# Mutating an antibody Fv against a DUF1330 domain-containing protein

The starting design is an antibody Fv whose VH and VL loops sit across a mostly helical face of the target, a DUF1330 domain-containing protein from Alphaproteobacteria.

Target: MPKGYIIGHLNIQNMEAFRVGYASKVGDLVSEVGGKFLVRGGNVAYREGDKADLDVVAEFPDIGTAEAFLASDSYKAIEPARKENTTGLFKLVEGV

Starting design: VH: EVQLVESGGGLIQPGGSLRLSCVVSGFTISGNIMSWIRQAPGKGLEWVSVIYPSGSTYYADSVKGRFTISRDSSQNTLYLQMNSLRAEDTAVYYCARRLDGTAAWGQGTLVTVSS VL: DIQMTQSPSPLSASVGDRVTITCQASQDIFIILNWYQQKPGKAPKLLIHDASKLQAGVPSRFSGSGSGTDFTFTISSLQPEDIATYYCQQYFSDPKTFGGGTKVEIK

Predicted starting complex, target first:
């Protein structure tokens, strides 16, 4: 089965609200459903185009699991802290 | 008041089995991430296993296949079933809630694996 | 797995000294790091979460800083009751690994 990927390139407007409300909590939620972060704020070694404050890649067993994760009550509880305090790209993409 | 109390430790021979219990109060075990952590005498802390509210479990490579984490929500109790015990499993075993900024720990229970 | 490397270990200092302990993660963990104090025969006590946030009731002489891979724990003026082993612990991903510990002794 192709994996599911959440890919984010975020600019953070309120770092404290984002850290407390989202960043500190999302790791456990991803782990709970069998996902893992492959990239989470790593150093950018090369860049073309627009800069982002935070780059993330979270891998899930399949795209259905990732869809269910984003729709879950647990994720929805922390989602406002991401949406209200960041801008940028946030997408769910199926792997090869 | 949050409280975690481990029990079930003792002296066991290599190859033996033992089940640890952790009775919690002040919170609902099923709604929390629960972990076992161990500390060999004179050594540092080692993460052993976790169970999530969903029932998903993860294990350290050193115990995978031999240890099983579980819970009983009606008794508000966390368990660690330890099989095929080895000398290197000798440690004080702690149960802990969450291991984030809301972490709470029990007092620990000693498991000694010796012939 | 994320390896957490603490230094120094051990550490001797006098009452009143500034004590600094460092913790290095093998990959970027943002600020998702705890500091614990453990006295002999006792369970670890959480002092600091999210790298820099003091737990309620923790004396202000304790502080933490850092993000990414490099973190620092500081006791601004060492007191006799601060003799303990200190651990960093990441909760970025499972397994939620600990540093090797730093035993602080009075000299």
């Amino acid at each position: 089965m192709p994996k599911g990927y959440i890919i984010g390139h975020l600019n953070i407007q309120n770092m404290e609200a984002f850290r407390v409300g989202y960043a500190s909590k999302v790791g456990d939620l991803v782990s709970e459903v069998g996902g893992k972060f492959l990239v989470r704020g790593g150093n950018v070694a090369y860049r073309e185009g627009d800069k982002a404050d935070l780059d993330v890649v979270a891998e899930f067993p399949d795209i259905g699991t990732a869809e269910a994760f984003l729709a879950s009550d647990s994720y929805k509880a922390i989602e406002p802290a991401r949406k209200e305090n960041t801008t940028g790209l946030f997408k769910l993409v199926e792997g090869v | 008041e949050v409280q975690l109390v481990e029990s079930g430790g003792g002296l066991i021979q290599p190859g033996g089995s033992l089940r640890l219990s952790c009775v919690v109060s002040g919170f609902t075990i099923s709604g929390n991430i629960m972990s076992w952590i161990r500390q060999a005498p004179g050594k540092g802390l080692e993460w052993v296993s976790v169970i999530y509210p969903s029932g998903s479990t993860y294990y350290a490579d050193s115990v995978k296949g031999r240890f099983t984490i579980s819970r009983d929500s009606s008794q508000n109790t966390l368990y660690l079933q330890m099989n095929s015990l080895r000398a290197e499993d000798t440690a004080v075993y702690y149960c802990a809630r969450r291991l984030d900024g809301t972490a709470a720990w029990g007092q620990g229970t000693l498991v000694t694996v010796s012939s | 797995d994320i390896q957490m490397t603490q230094s120094p270990s051990p550490l001797s200092a006098s009452v009143g000294d500034r004590v600094t302990i460092t913790c290095q993660a093998s990959q970027d963990i943002f600020i998702i790091l705890n500091w614990y104090q453990q006295k002999p025969g006792k369970a670890p006590k959480l002092l600091i979460h999210d790298a820099s946030k003091l737990q309620a009731g923790v004396p202000s002489r304790f502080s933490g800083s850092g993000s990414g891979t490099d973190f620092t724990f500081t006791i601004s003026s060492l007191q006799p009751e601060d003799i303990a082993t200190y651990y960093c612990q990441q909760y970025f991903s499972d397994p939620k690994t600990f540093g090797g510990g730093t035993k602080v002794e009075i000299k």

Every structure and binding outcome here is computed, not measured. Numbering runs sequentially along each chain rather than following an antibody scheme, and binder residues are marked VH or VL.

In CDR-H2, VH Y52, S54, S56 and Y58 gather around target S31 and E32. Target D28 lies against VH I33 and Y52 and forms a salt bridge with VL K96, but has the like charge of VH D100 nearby. VL F30, I31 and I32 cover target R19, A23 and S24, while VL K53 pairs with target E16 and VL F92 rests on target R40.

## Mutant 1: VH Y52N

Would VH Y52N strengthen the binder's predicted grip?

Result: No, it weakens the predicted grip. The tyrosine ring spans target D28, S31 and E32, and with asparagine the binder cannot be placed reliably. The small amide probably covers too little of this helix. The starting design remains the working design.

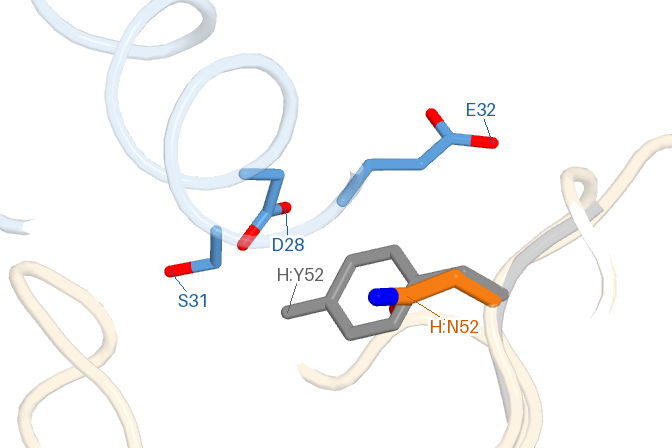
VH Y52N is overlaid on the earlier pose beside target D28, S31 and E32, with the old side chain gray, the new orange and the target blue. Each close-up shows one of several predicted models, with close polar atoms joined by dashes; the discussion ignores those that don't recur across predictions.

## Mutant 2: VH L99T and T102S

Do VH L99T and T102S make a better or a worse binder?

Result: Neither; predicted binding stays comparable. Neither position touches the target consistently, before or after. Salt bridges appear from VH R98 to target D28 and from VH D100 to target K25, but bring no clear gain, and the mutations are dropped.

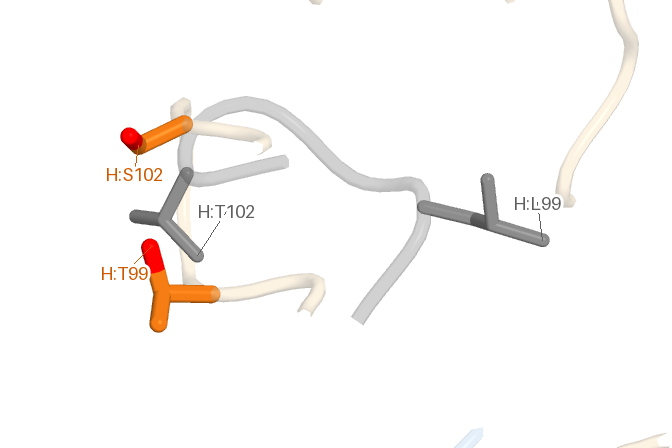
VH L99T and T102S are shown with the old binder overlaid on the new pose and no target residue nearby.

## Mutant 3: VH Y52R and Y58M

True or false: VH Y52R with Y58M would cost some binding.

Result: True, binding is predicted to fall. Both rings lie against target S31, and VH Y58 also hydrogen-bonds to its backbone. The mutant has no dependable pose. Arginine might seem suited to this acidic patch, but two flexible chains apparently substitute poorly for the rings. Both tyrosines stay.

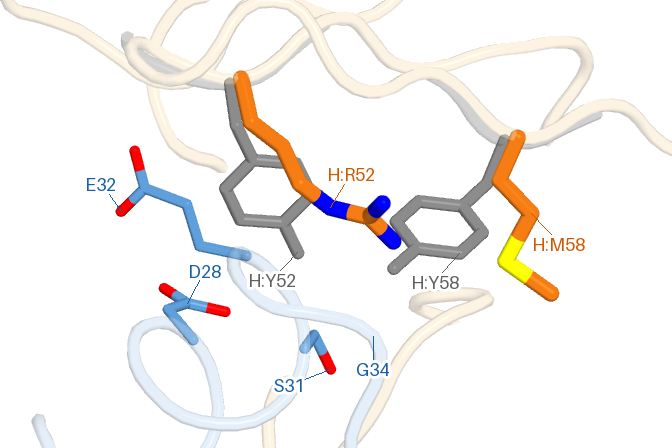
VH Y52R and Y58M are overlaid on the earlier pose beside target D28, S31, E32 and G34.

## Mutant 4: VL F30Q and D94N

Would VL F30Q with D94N help or hurt the interaction?

Result: Help, by a large predicted margin. VL F30 rests on target R19 and A23, whereas glutamine only grazes those two and target L54. VL 94 brushes target S31 either way. These contacts do not explain the gain, though shedding an exposed ring or a negative charge could contribute. Both mutations enter the working design.

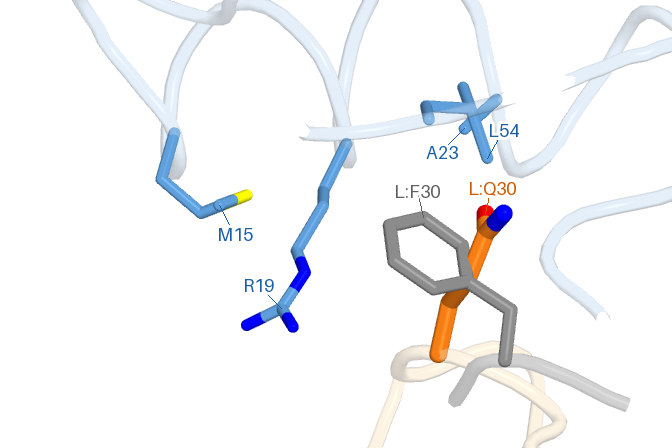
VL F30Q is shown with target M15, R19, A23 and L54.

## Mutant 5: VL F92Y

How does VL F92Y rate as a change to binding?

Result: Harmful, the prediction suggests. Tyrosine keeps phenylalanine's packing and backbone hydrogen bond with target R40, and adds hydrogen bonds to that residue. They may not repay the cost of stripping water from the hydroxyl. VL F92 stays.

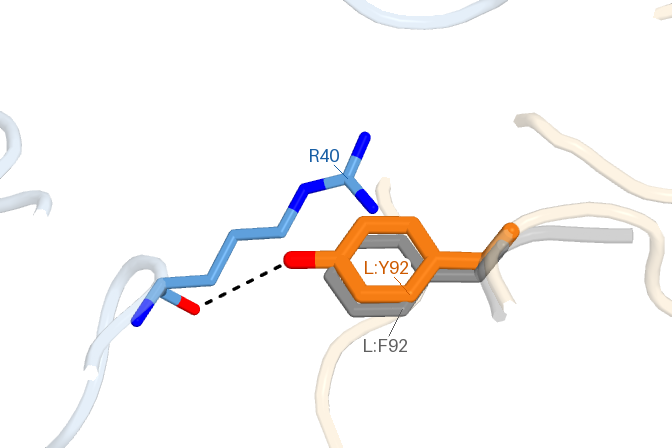
VL F92Y is shown with target R40.

## Mutant 6: VH P53R and VL I32V

Would VH P53R with VL I32V tighten the modelled grip?

Result: No, the modelled grip weakens. Where proline simply touches target E32, arginine makes a salt bridge and a backbone hydrogen bond, and also bonds to target S74. The smaller VL V32 still meets target S24, while VH S56 loses its packing against target E32. The contacts leave the decline unexplained, and the pair is set aside.

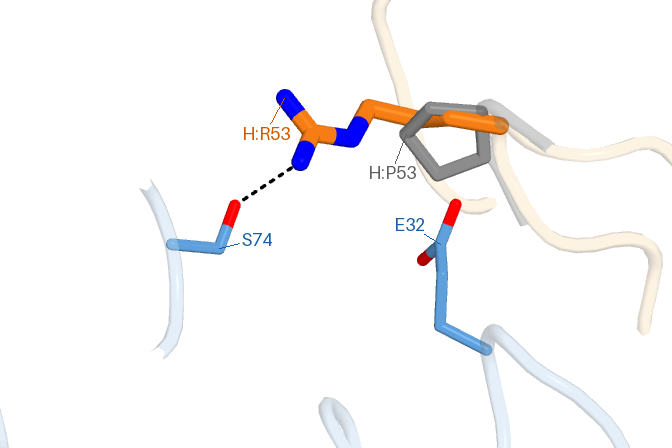
VH P53R is shown with target E32 and S74.

## Mutant 7: VL D50G

Does VL D50G give a better or a worse binder?

Result: A far worse binder, by prediction. The aspartate only skims target S24, yet with glycine no reliable pose emerges. So faint a contact cannot explain the loss; glycine may loosen CDR-L2. VL D50 stays.

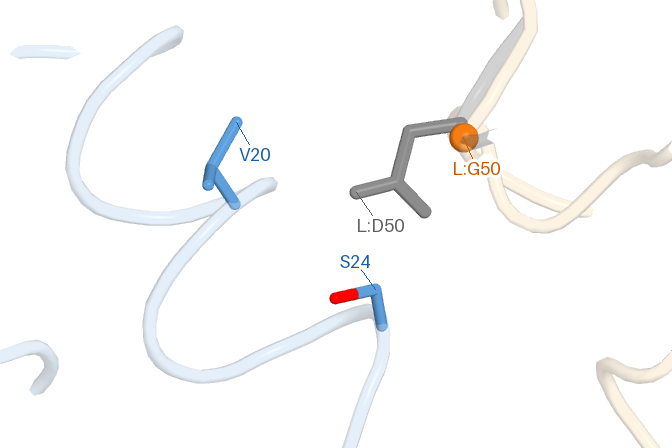
VL D50G is overlaid on the earlier pose near target V20 and S24.

## Mutant 8: VH I33Y and S56Q

True or false: VH I33Y with S56Q would sacrifice some binding.

Result: False; predicted binding improves. VH Y33 lies against target D28 as isoleucine does, and adds a hydrogen bond that a hydrocarbon cannot offer. VH Q56 gives up serine's bond to the backbone of target E32, but touches both that residue and target G34. Either mutation could be responsible, and both join the working design.

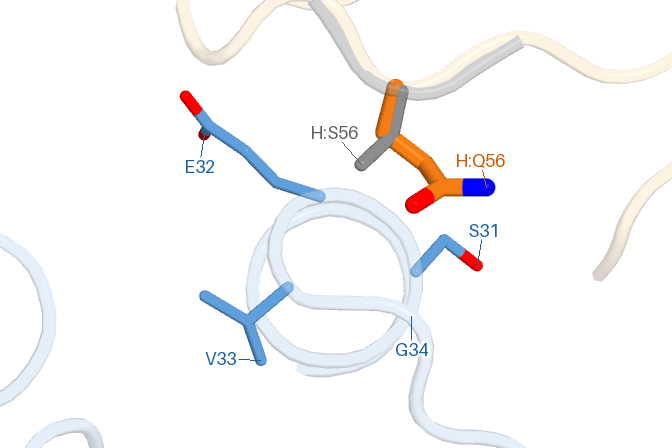
VH S56Q is shown with target S31, E32, V33 and G34.

## Mutant 9: VH Y33K and Y58V

Would VH Y33K with Y58V help or hurt?

Result: Hurt, and the predicted loss is large. Lysine trades the hydrogen bond with target D28 for a salt bridge, while valine loses the packing and hydrogen bond at target S31. A new charge pair apparently cannot make up for two missing rings. Neither mutation is kept.

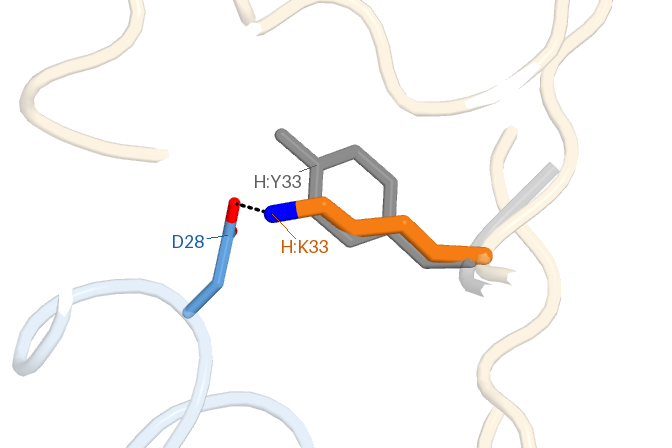
VH Y33K is shown with target D28.

## Mutant 10: VH Y33A and VL K96N

How would you rate VH Y33A with VL K96N?

Result: Very harmful to predicted binding. Target D28 loses both the hydrogen-bonding ring of VH Y33 and the countercharge of VL K96, and the binder's placement becomes uncertain. This suggests that the aspartate is an anchor. The working design is unchanged.

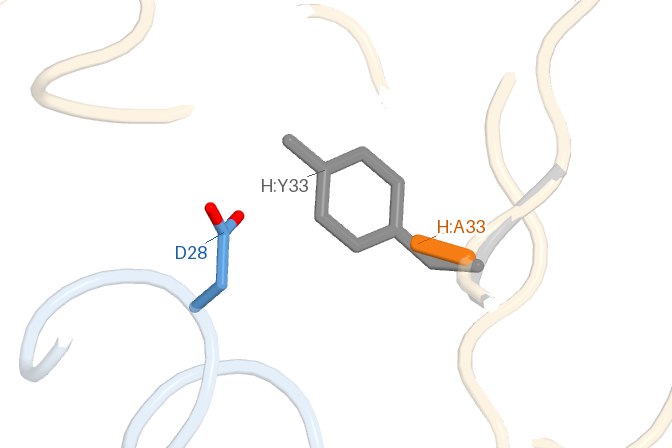
VH Y33A is overlaid on the earlier pose beside target D28.

## Mutant 11: VH P53R

Would VH P53R alone strengthen the predicted grip?

Result: Yes, predicted binding strengthens. Arginine keeps proline's contact with target E32, adds a salt bridge and a backbone hydrogen bond there, and bonds to target S74. VH Y33 switches its hydrogen bond from target D28 to E32, while VH R98 pairs with target D28.

The mutation joins the working design. Mutant 6 may have suffered from VL I32V, but it also lacks VH Y33 and Q56, so the cause remains open.

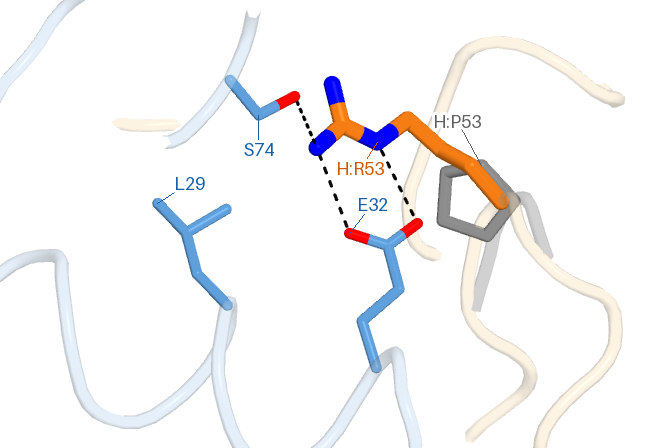
VH P53R is shown with target L29, E32 and S74.

## Mutant 12: VH R53G

Is the binder better or worse with VH R53G?

Result: Far worse, as computed. Glycine loses the contacts with target E32 and S74, and the pose shifts. The bonds from VH Y33 to target E32 and from VH R98 to target D28 also vanish, suggesting that arginine steadies a wider network. VH R53 stays.

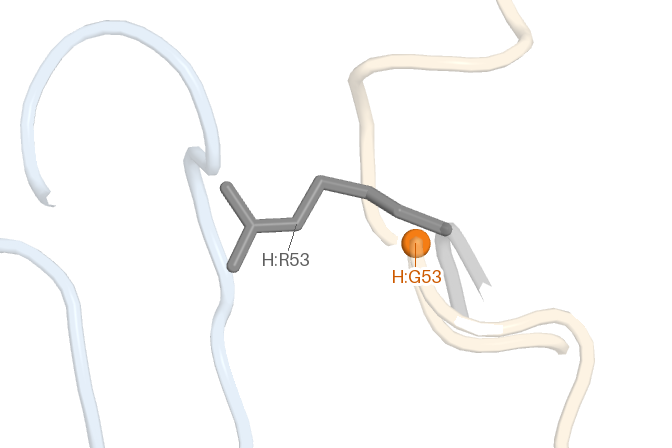
VH R53G is shown with the old binder overlaid on the new pose and no target residue nearby.

## Mutant 13: VH R53V and VL I32L

True or false: VH R53V with VL I32L would cost some binding.

Result: True, much predicted binding is lost. Of arginine's contacts, valine keeps only the backbone hydrogen bond to target E32. VH Y33 bonds to target D28 again, but that aspartate loses VH R98 and sits near the negative VH D100. VL L32 still meets target S24, so the missing arginine is the likelier cause. Both mutations are dropped.

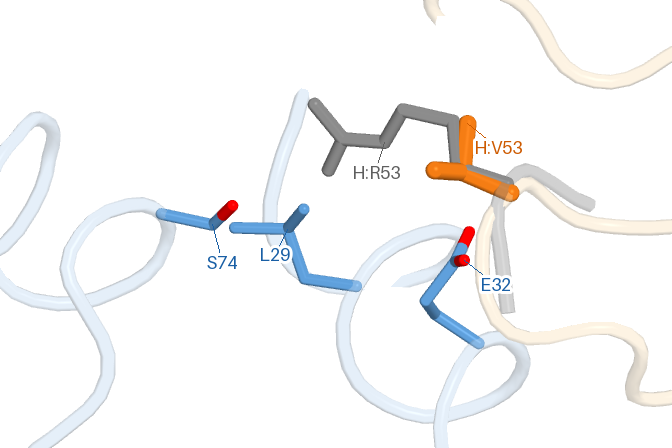
VH R53V is shown with target L29, E32 and S74.

## Mutant 14: VH Y52F

Would VH Y52F help or hurt the interaction?

Result: Hurt, severely, in the prediction. Phenylalanine still covers target D28, S31 and E32, but cannot make the hydrogen bond that tyrosine now gives target D28. The hydroxyl therefore appears important, and VH Y52 stays.

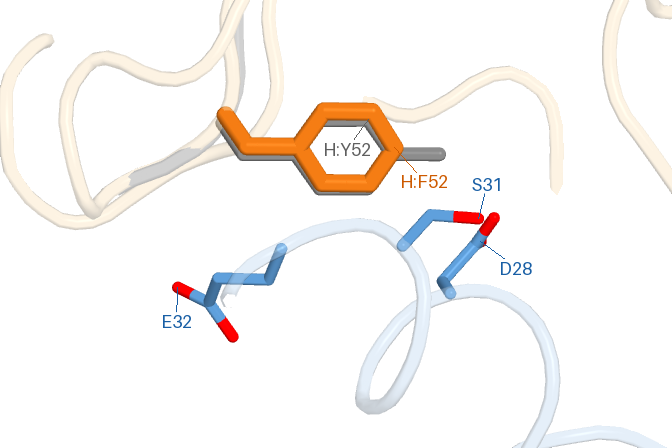
VH Y52F is shown with target D28, S31 and E32.

## Mutant 15: VH Q56N and VL I31G

How does VH Q56N with VL I31G rate?

Result: Neutral, the prediction suggests. Asparagine exchanges packing against target E32 for a hydrogen bond to its backbone, and glycine nearly loses contact with target R19. New packing may compensate: VH Y33 on target E32, VL I32 on target A23 and VL K53 on target E16. The working design is unchanged.

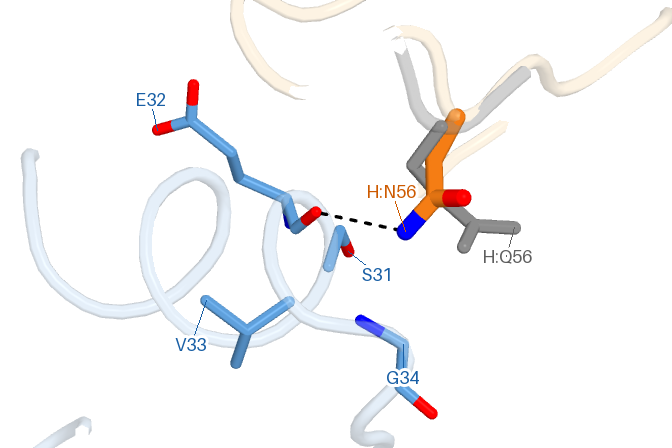
VH Q56N is shown with target S31, E32, V33 and G34.

## Mutant 16: VH Q56N and VL Q30L

Would VH Q56N with VL Q30L firm up the computed grip?

Result: No, the computed grip loosens. VH N56 makes the same exchange at target E32. VL Q30 grazes target A23, R40 and L54, but leucine brushes only the alanine. Comparison with mutant 15 hints that VL 30 prefers a polar side chain. Neither mutation is kept.

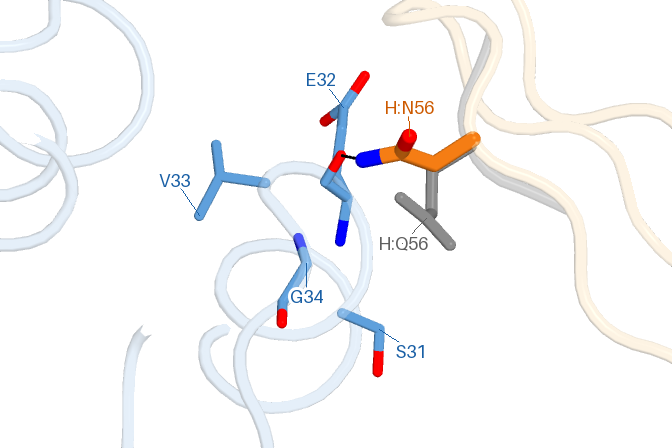
VH Q56N is shown beside target S31, E32, V33 and G34.

## Mutant 17: VH Y58F and VL F92L

Do VH Y58F and VL F92L make a better or a worse binder?

Result: A much worse predicted binder. VH F58 still touches target S31 but loses the hydrogen bond to its backbone. VL L92 preserves the contacts with target R40, and VH Y33 gains packing against target E32. The missing hydroxyl is the clearest suspect, though losing the VL ring may also matter. Both mutations are dropped.

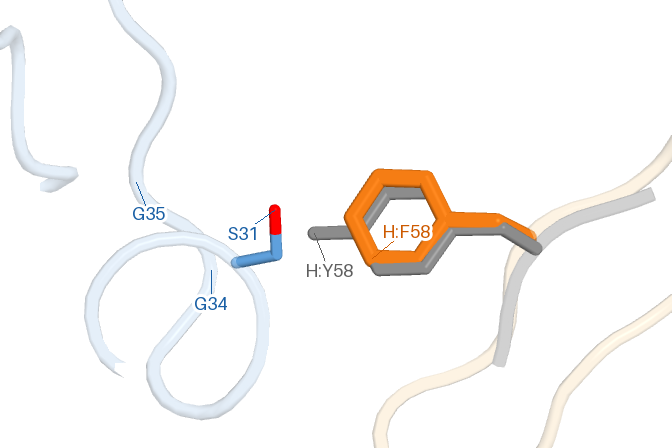
VH Y58F is shown with target S31, G34 and G35.

## The final design

The best design is mutant 11, carrying VH I33Y, P53R and S56Q with VL F30Q and D94N. It is predicted to bind far better than the start, with a confidently modelled interface.

Final design: VH: EVQLVESGGGLIQPGGSLRLSCVVSGFTISGNYMSWIRQAPGKGLEWVSVIYRSGQTYYADSVKGRFTISRDSSQNTLYLQMNSLRAEDTAVYYCARRLDGTAAWGQGTLVTVSS VL: DIQMTQSPSPLSASVGDRVTITCQASQDIQIILNWYQQKPGKAPKLLIHDASKLQAGVPSRFSGSGSGTDFTFTISSLQPEDIATYYCQQYFSNPKTFGGGTKVEIK

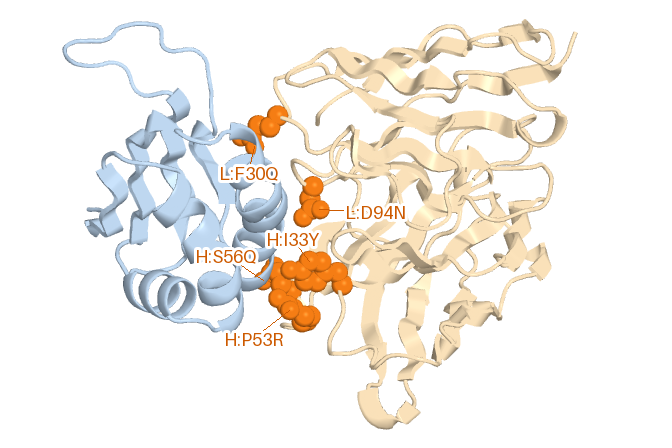
The final complex shows the target in pale blue, the binder in pale orange and the mutated side chains as orange spheres.

## What this target wants

The predictions favor surrounding target D28, S31 and E32 with tyrosines and positive charges. Tyrosines at VH 33, 52 and 58 each combine packing with a hydrogen bond. Arginine at VH 53 reaches target E32 and S74, while VH R98 and VL K96 balance target D28. Farther out, the favored design keeps VL F92 on target R40, VL I32 on target S24 and VL K53 beside target E16. Neutral amides appear to suit VL 30, VL 94 and VH 56.

The predictions disfavor replacing the central tyrosines, even with phenylalanine at VH 52, and shortening VH R53. They also disfavor glycine at VL 50, although that position hardly meets the target, and tyrosine at VL 92, despite its extra hydrogen bonds.